Design review: a minibinder against a bacterial DUF433 domain-containing protein

The only tryptophan in the target, a bacterial DUF433 domain-containing protein, sat on a helix within the binding site. The same site took in basic loop residues and a helical stretch rich in phenylalanine.

Target sequence: MKSLDDHIEITSGICSGKPRIAGRRITVAHIAIWHERMGKCADEIAAEYDLTLADVYAALAYYFDHREEIDQSIQESEEFVKAFRQQTFSKLAEKLQEKRGN

Starting binder, 76 residues: NPAEDAEILMDLFGDNYNQVMSYLRELVSLVRSKEEKEATIREVIRNYISFSGQKGVSEEEIDRSVQAAMRVLGVN

Computed backbone of the complex, before any changes:
Amino acid sequence: MKSLDDHIEITSGICSGKPRIAGRRITVAHIAIWHERMGKCADEIAAEYDLTLADVYAALAYYFDHREEIDQSIQESEEFVKAFRQQTFSKLAEKLQEKRGN
Amino acid sequence: NPAEDAEILMDLFGDNYNQVMSYLRELVSLVRSKEEKEATIREVIRNYISFSGQKGVSEEEIDRSVQAAMRVLGVN
Repeated sequence: MKSLDDHIEITSGICSGKPRIAGRRITVAHIAIWHERMGKCADEIAAEYDLTLADVYAALAYYFDHREEIDQSIQESEEFVKAFRQQTFSKLAEKLQEKRGN
Repeated sequence: NPAEDAEILMDLFGDNYNQVMSYLRELVSLVRSKEEKEATIREVIRNYISFSGQKGVSEEEIDRSVQAAMRVLGVN
């Protein structure tokens, strides 16, 4: 019989030590974003990512118990990707300048 | 398998998965051919690996990730 604690793992070196579904590389933050930010219901998440409803609800429970920490991590991810998008544009601009150096 | 493809990409992008996939979806919508879409995805993935500081990512791993992204994004 699987306890609720068995659904969530934290392992150094896997998903940067962030809480995740046991045996998977799907983090609590992924599920929180899908459910809370993107409006996907638990059944939809379970079907799309081959998870049980228990997995999804355990992740959501964990999220609400650690909301400040996980929300901060999500914000840091948004800032990281914003910088990445800007960096990609800069590399394309450099390519265009090289072509015009005739 | 859709869930397997998503996990390949989650392993690569980590917590950034949703935001990077949103970026990829935007970029591939701006080009017409499958070849252009694939090249765009590959360039973004290579740039992400470099920007994120990941090391030892083989060409086979990159190819696998590109194909997973093409399937997730519905590029045929």

All structures and binding effects described here were computed, and none was measured.

In the starting model, binder helix 1 lay against target Arg24, Arg25, Trp34 and Tyr49, and the following loop reached target Lys18 and His30. Binder helices 2 and 3 covered the face carrying target Phe80 and Phe84. Each step edited the baseline, meaning the best binder so far, and was compared with it.

1. E7W/F51S ranked worse than the starting design and was dropped. Binder Glu7 had formed a salt bridge with target Arg24 and a hydrogen bond to the Arg25 backbone, whereas tryptophan only grazed that loop. On binder helix 3, Phe51 had covered target Phe80, Ala83, Phe84 and Gln87, and the small serine reached only Phe80. Either loss could have contributed.

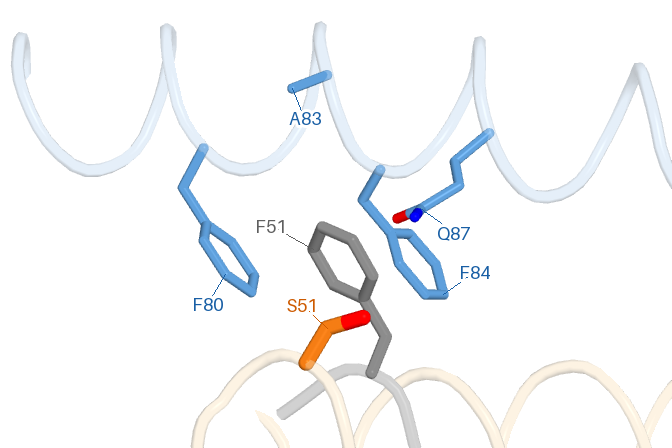
F51S beside target Phe80, Ala83, Phe84 and Gln87, with the old side chain gray, the new one orange and target residues blue. Here and below, any dashes link polar atoms that lie close in one sampled model; the discussion ignores those that don't recur across predictions.

2. D15E/Y17Q weakened the modelled interaction and was not kept. In the binder loop, Glu15 preserved the salt bridge to target Lys18 and the hydrogen bonds to Thr27 and Ser73, but lost a backbone hydrogen bond to Ser77. Binder Tyr17 had brushed target His30 and Trp34, while glutamine found no stable partner. These modest changes did not clearly explain the decline.

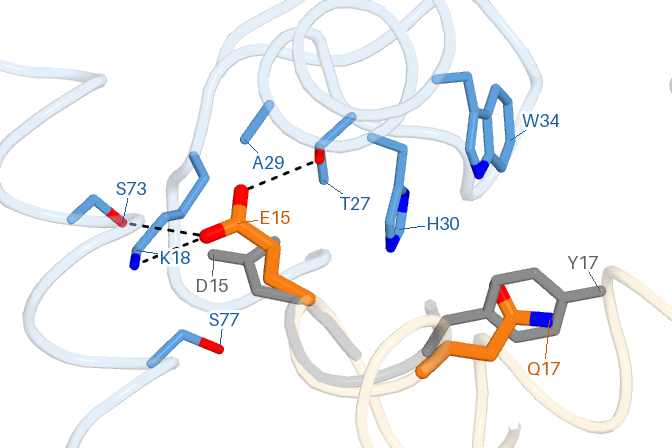
D15E/Y17Q among target Lys18, Thr27, His30, Trp34, Ser73 and Ser77.

3. With N16F/F51M the design ranked far worse, leaving the baseline unchanged. Phe16, on binder helix 2, still lay against target Ser77, Phe80 and Val81 but lacked asparagine's hydrogen bond to Ser77. Neighbouring binder Asp15 lost its bonds to target Ser73 and Ser77, while binder Met51 kept the partners of Phe51. A bulky nonpolar ring may have unsettled this polar patch, although the methionine could not be ruled out.

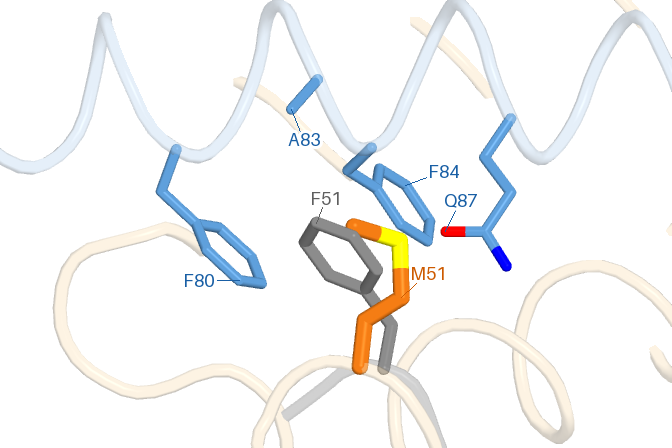
F51M against target Phe80, Ala83, Phe84 and Gln87.

4. Q19L/N47E ranked better and became the baseline. Leu19, on binder helix 2, kept the contact with target Val81 and added Glu78. Glu47, on binder helix 3, extended its reach from target Phe84 to Thr88 and Lys91, and binder Leu27 gained target Leu92. Leucine plausibly suited the nonpolar valine and glutamate the positive lysine, but their contributions could not be separated.

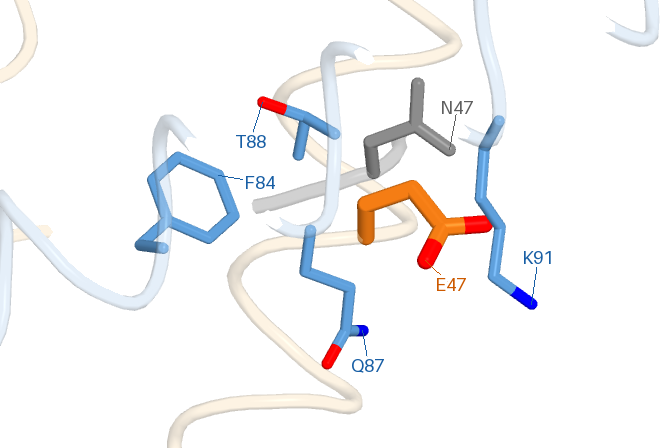
N47E near target Phe84, Gln87, Thr88 and Lys91.

5. E7L/Y48A made the modelled interaction much weaker and was discarded. Binder Leu7 still touched target Ile26 but could not reproduce the salt bridge to Arg24 or the hydrogen bond to Arg25. Binder Ala3 and Ala6 also lost target Tyr49. On binder helix 3, Ala48 retained target Phe84 but no longer reached Phe80, so the cost may have come from either helix or both.

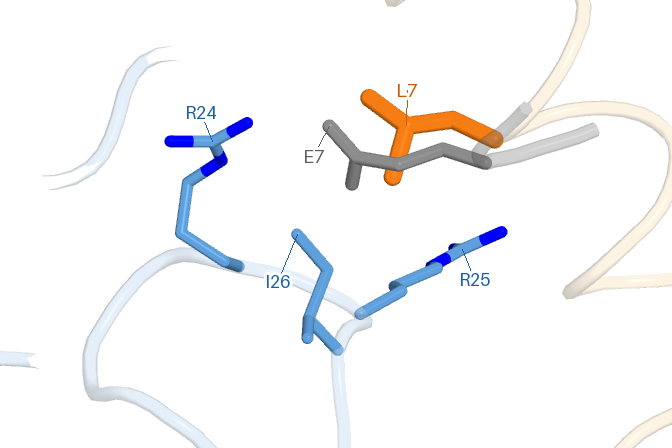
E7L beside target Arg24, Arg25 and Ile26.

6. N18Y/Y48I ranked worse, and the baseline stood. Asn18, on binder helix 2, had nestled among target Ile33, Trp34 and Met38, with a hydrogen bond to the tryptophan. Tyrosine lost contact with Trp34, perhaps because it was too large for that spot. Binder Ile48 still met target Phe80 and Phe84, though without an aromatic ring, and contacts around binder Asp15 and Asn16 shifted.

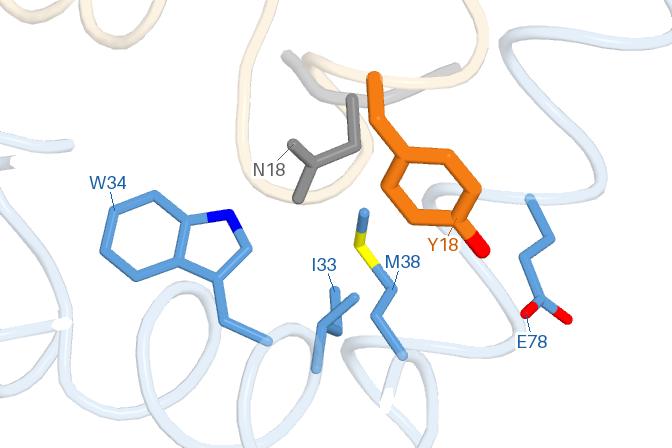
N18Y with target Ile33, Trp34, Met38 and Glu78.

7. After A3L/A6L the modelled interaction was weaker, so both alanines stayed. Binder Leu3 touched target Asp50 in place of Tyr49, while binder Leu6 remained on Tyr49. Nearby, binder Glu7 lost its packing against target Arg24 and Ile26 and its hydrogen bond to Arg25. The added bulk may have nudged helix 1 out of position.

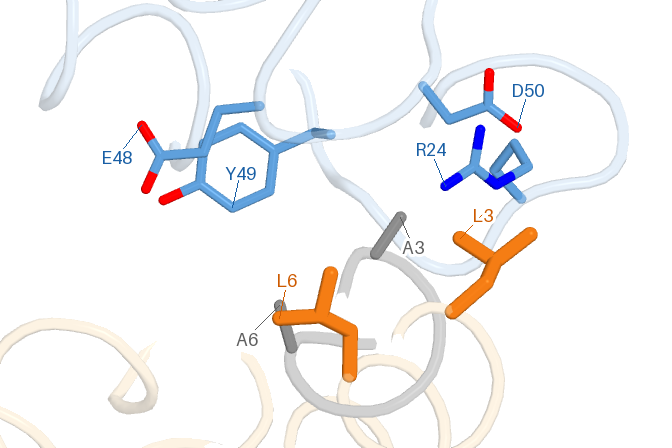
A3L/A6L near target Arg24, Glu48, Tyr49 and Asp50.

8. A3S/Y23F left the ranking about the same and was not adopted. Binder Ser3 added hydrogen bonds to target Arg24 and the Tyr49 backbone. Phe23, on binder helix 2, lost the tyrosine's hydrogen bond to target Thr88 but kept its ring against Phe84, Arg85 and Thr88. Either both changes mattered little or they offset each other.

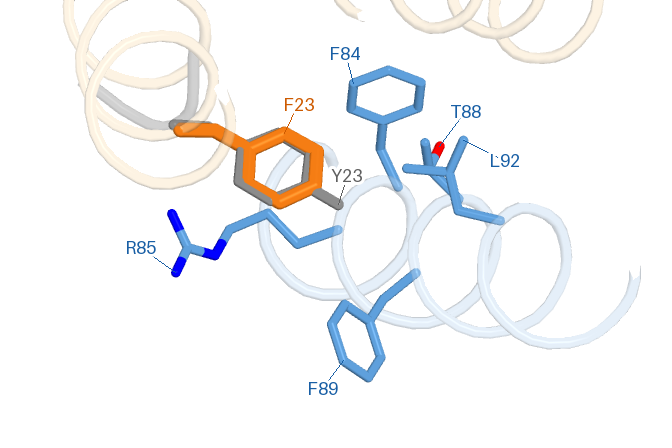
Y23F among target Phe84, Arg85, Thr88, Phe89 and Leu92.

9. N18P/Y23F strengthened the modelled interaction, and both edits entered the baseline. Binder Pro18 gave up the hydrogen bond to target Trp34 but rested against His30 as well as Ile33, Trp34 and Met38. Binder Phe23 again kept its ring contacts, and binder Tyr17 and Leu27 gained target Tyr49 and Phe89, respectively. Proline is compact and often tolerated near the start of a helix, so it may have suited this largely nonpolar patch, but neither edit was tested alone.

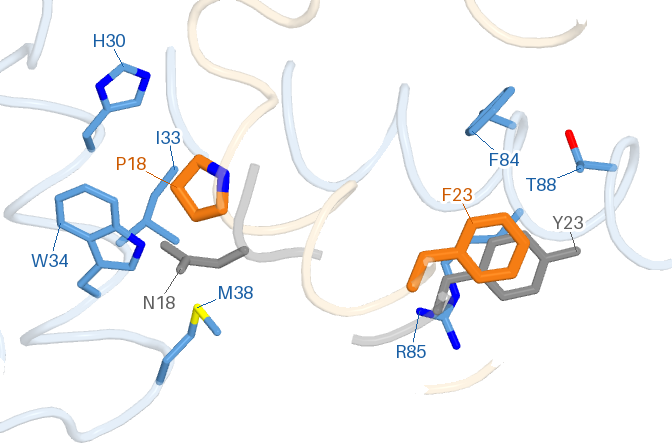
N18P/Y23F with target His30, Ile33, Trp34, Met38, Phe84, Arg85 and Thr88.

10. F23R/S52L ranked far worse and was rejected. Binder Arg23 lost the ring's contacts with target Phe84 and Thr88 and placed a positive charge close to target Arg85. Leu52, on binder helix 3, settled against target Phe80, which serine had only skimmed. Charge repulsion and lost aromatic packing were a plausible explanation, though the leucine's share was unknown.

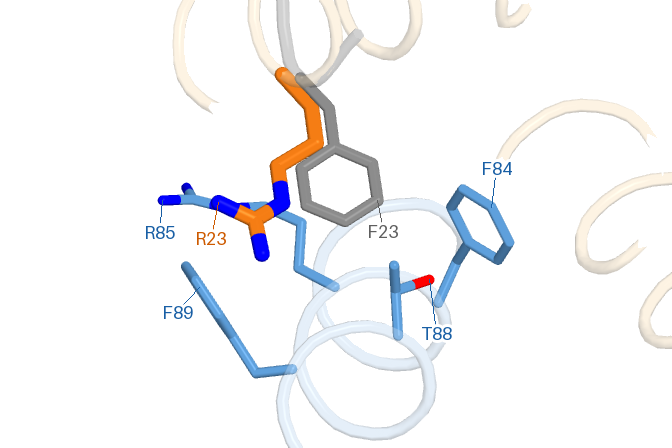
F23R beside target Phe84, Arg85, Thr88 and Phe89.

11. E43F/S58T made no appreciable difference, so the baseline remained. On binder helix 3, Glu43 had touched target Leu92 and formed a salt bridge with Lys95. Phenylalanine exchanged that bridge for broader packing across target Thr88, Lys91, Leu92 and Lys95, possibly an even trade. Binder loop position 58 made no lasting target contact as either residue.

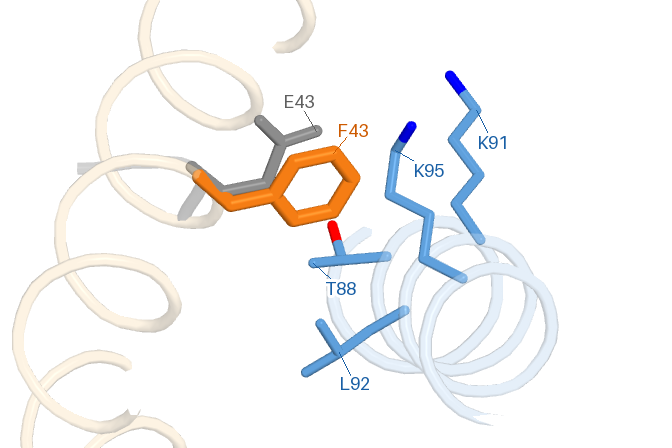
E43F along target Thr88, Lys91, Leu92 and Lys95.

12. N16H/E43F ranked about level with the baseline and was set aside. Binder Phe43 repeated the previous exchange. Binder His16 stayed against target Ser77, Phe80 and Val81 without the hydrogen bond to Ser77. This suggested that losing that bond was not enough to explain the large decline in step 3.

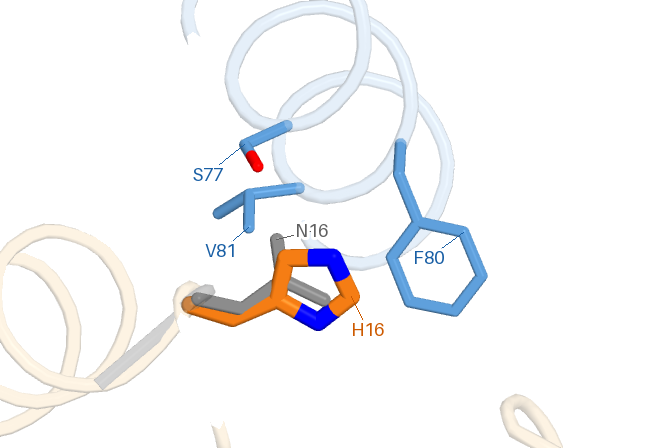
N16H next to target Ser77, Phe80 and Val81.

13. With G14T/L27S the modelled interaction was essentially unchanged, and neither edit was kept. Binder Thr14 preserved the loop's hydrogen bond to target His30, which came from the backbone. Binder Ser27 lost most of the leucine's contact with target Phe89 and Leu92, while binder Thr40 picked up Leu92, perhaps in compensation.

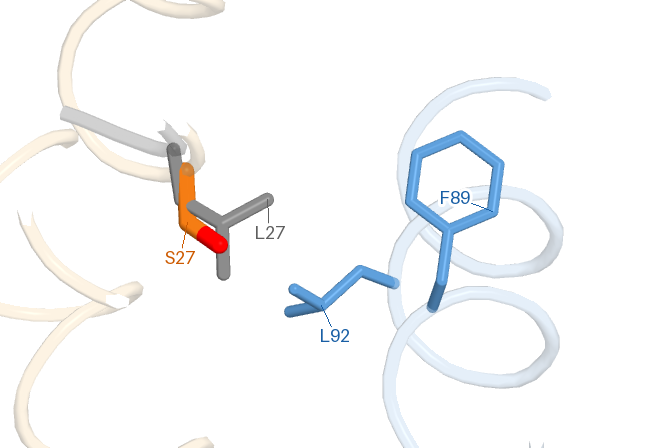
L27S near target Phe89 and Leu92.

14. D15P/F51A also ranked about the same and was not carried forward. Binder Pro15 lost the salt bridge to target Lys18 and the hydrogen bonds to Thr27 and Ser73, gaining a backbone bond to Ser77. Binder Ala51 retained only target Phe84. The contacts did not explain why such losses were tolerated.

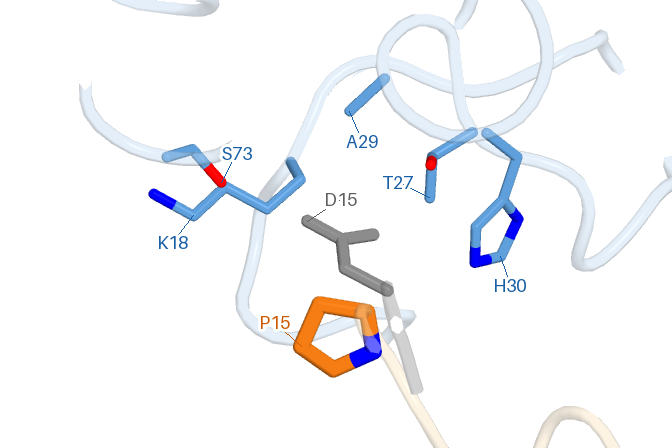
D15P with target Lys18, Thr27, Ala29, His30 and Ser73.

15. E7Q/D15G produced no clear change, and the baseline held. Binder Gln7 lost the salt bridge to target Arg24 but formed a hydrogen bond to the Arg25 backbone. Binder Gly15, like proline, replaced the aspartate's contacts with a backbone bond to target Ser77. Neither negative charge appeared essential in this setting.

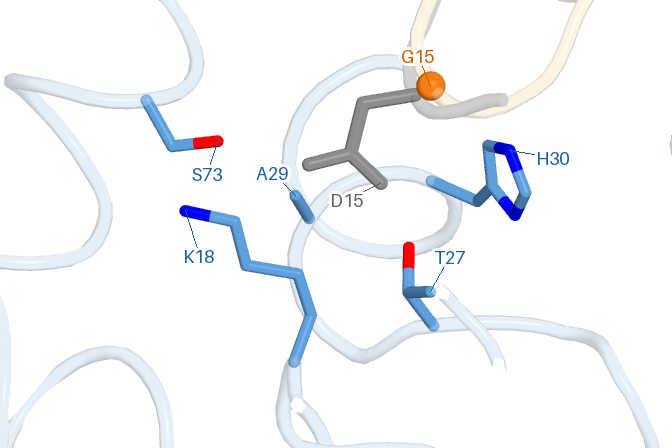
D15G with target Lys18, Thr27, Ala29, His30 and Ser73.

16. M10I/P18Y sharply weakened the modelled interaction and was dropped. Met10, on binder helix 1, had spanned target Ile26, His30, Trp34 and Tyr49, but the shorter, branched isoleucine reached only His30. Binder Tyr18 gained a hydrogen bond to target Glu78 while losing His30 and Trp34. Both positions thus let go of the tryptophan, a likely cause that echoed step 6.

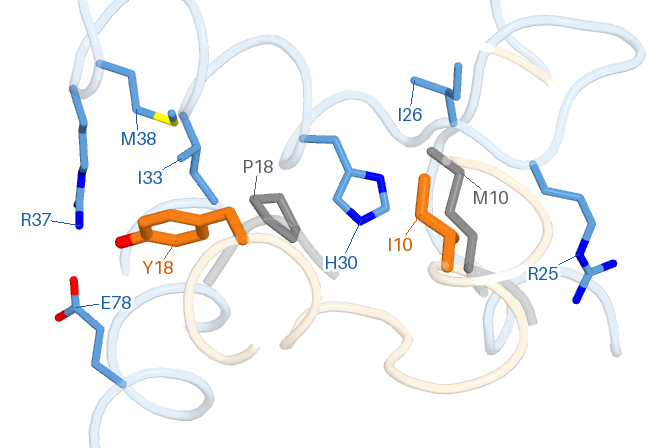
M10I/P18Y among target Ile26, His30, Ile33, Met38 and Glu78.

17. L27A/Y48W ranked on a par with the baseline and did not replace it. Binder Ala27 lost target Phe89 and scarcely reached Leu92. Binder Trp48 kept target Phe80 and Phe84 and added Val81, while binder Asn16 lost Phe80. The larger ring seemed to fit, with no net benefit from the pair.

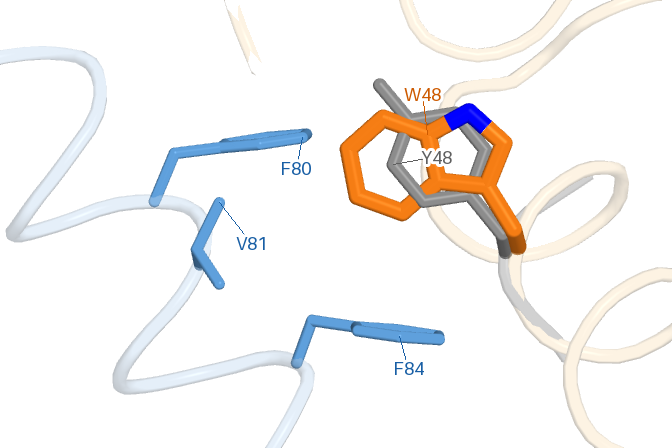
Y48W against target Phe80, Val81 and Phe84.

The best design was the baseline set in step 9, carrying N18P/Q19L/Y23F/N47E. It ranked far better than the start, and its interface was predicted with confidence.

Final binder: NPAEDAEILMDLFGDNYPLVMSFLRELVSLVRSKEEKEATIREVIREYISFSGQKGVSEEEIDRSVQAAMRVLGVN

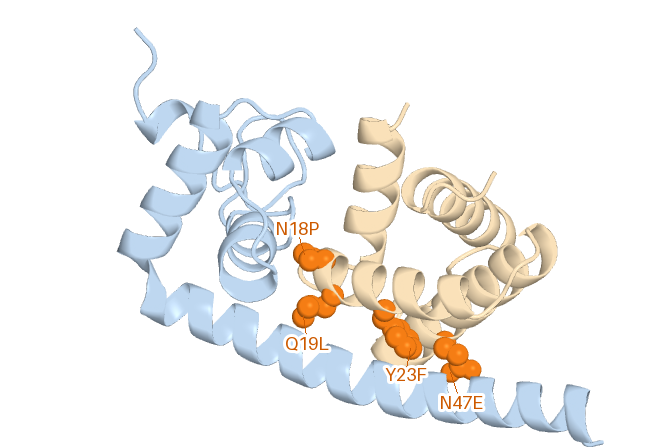
The final complex, with the target pale blue, the binder pale orange and the side chains of N18P/Q19L/Y23F/N47E as orange spheres.

Because edits came in pairs, the preferences of single positions remained inferences. The predictions favored nonpolar coverage of two target patches. Around target Trp34, that meant a long, flexible methionine at binder position 10 and a compact proline at 18. Along the target helix bearing Val81, Phe84 and Lys91, it meant binder Leu19 and aromatic rings at 23 and 48, with Glu47 alongside to pair with the lysine. On binder helix 1, they favored small residues at 3 and 6 and a polar glutamate or glutamine at 7. Binder positions 14, 15, 27 and 43 accepted some very different side chains, and 51 accepted alanine in one pairing.

The predictions disfavored designs that lost contact with target Trp34, set a positive charge beside target Arg85, cut binder Tyr48 down to an aliphatic residue, or put bulky nonpolar side chains at binder positions 7 or 16, where the target offered polar partners.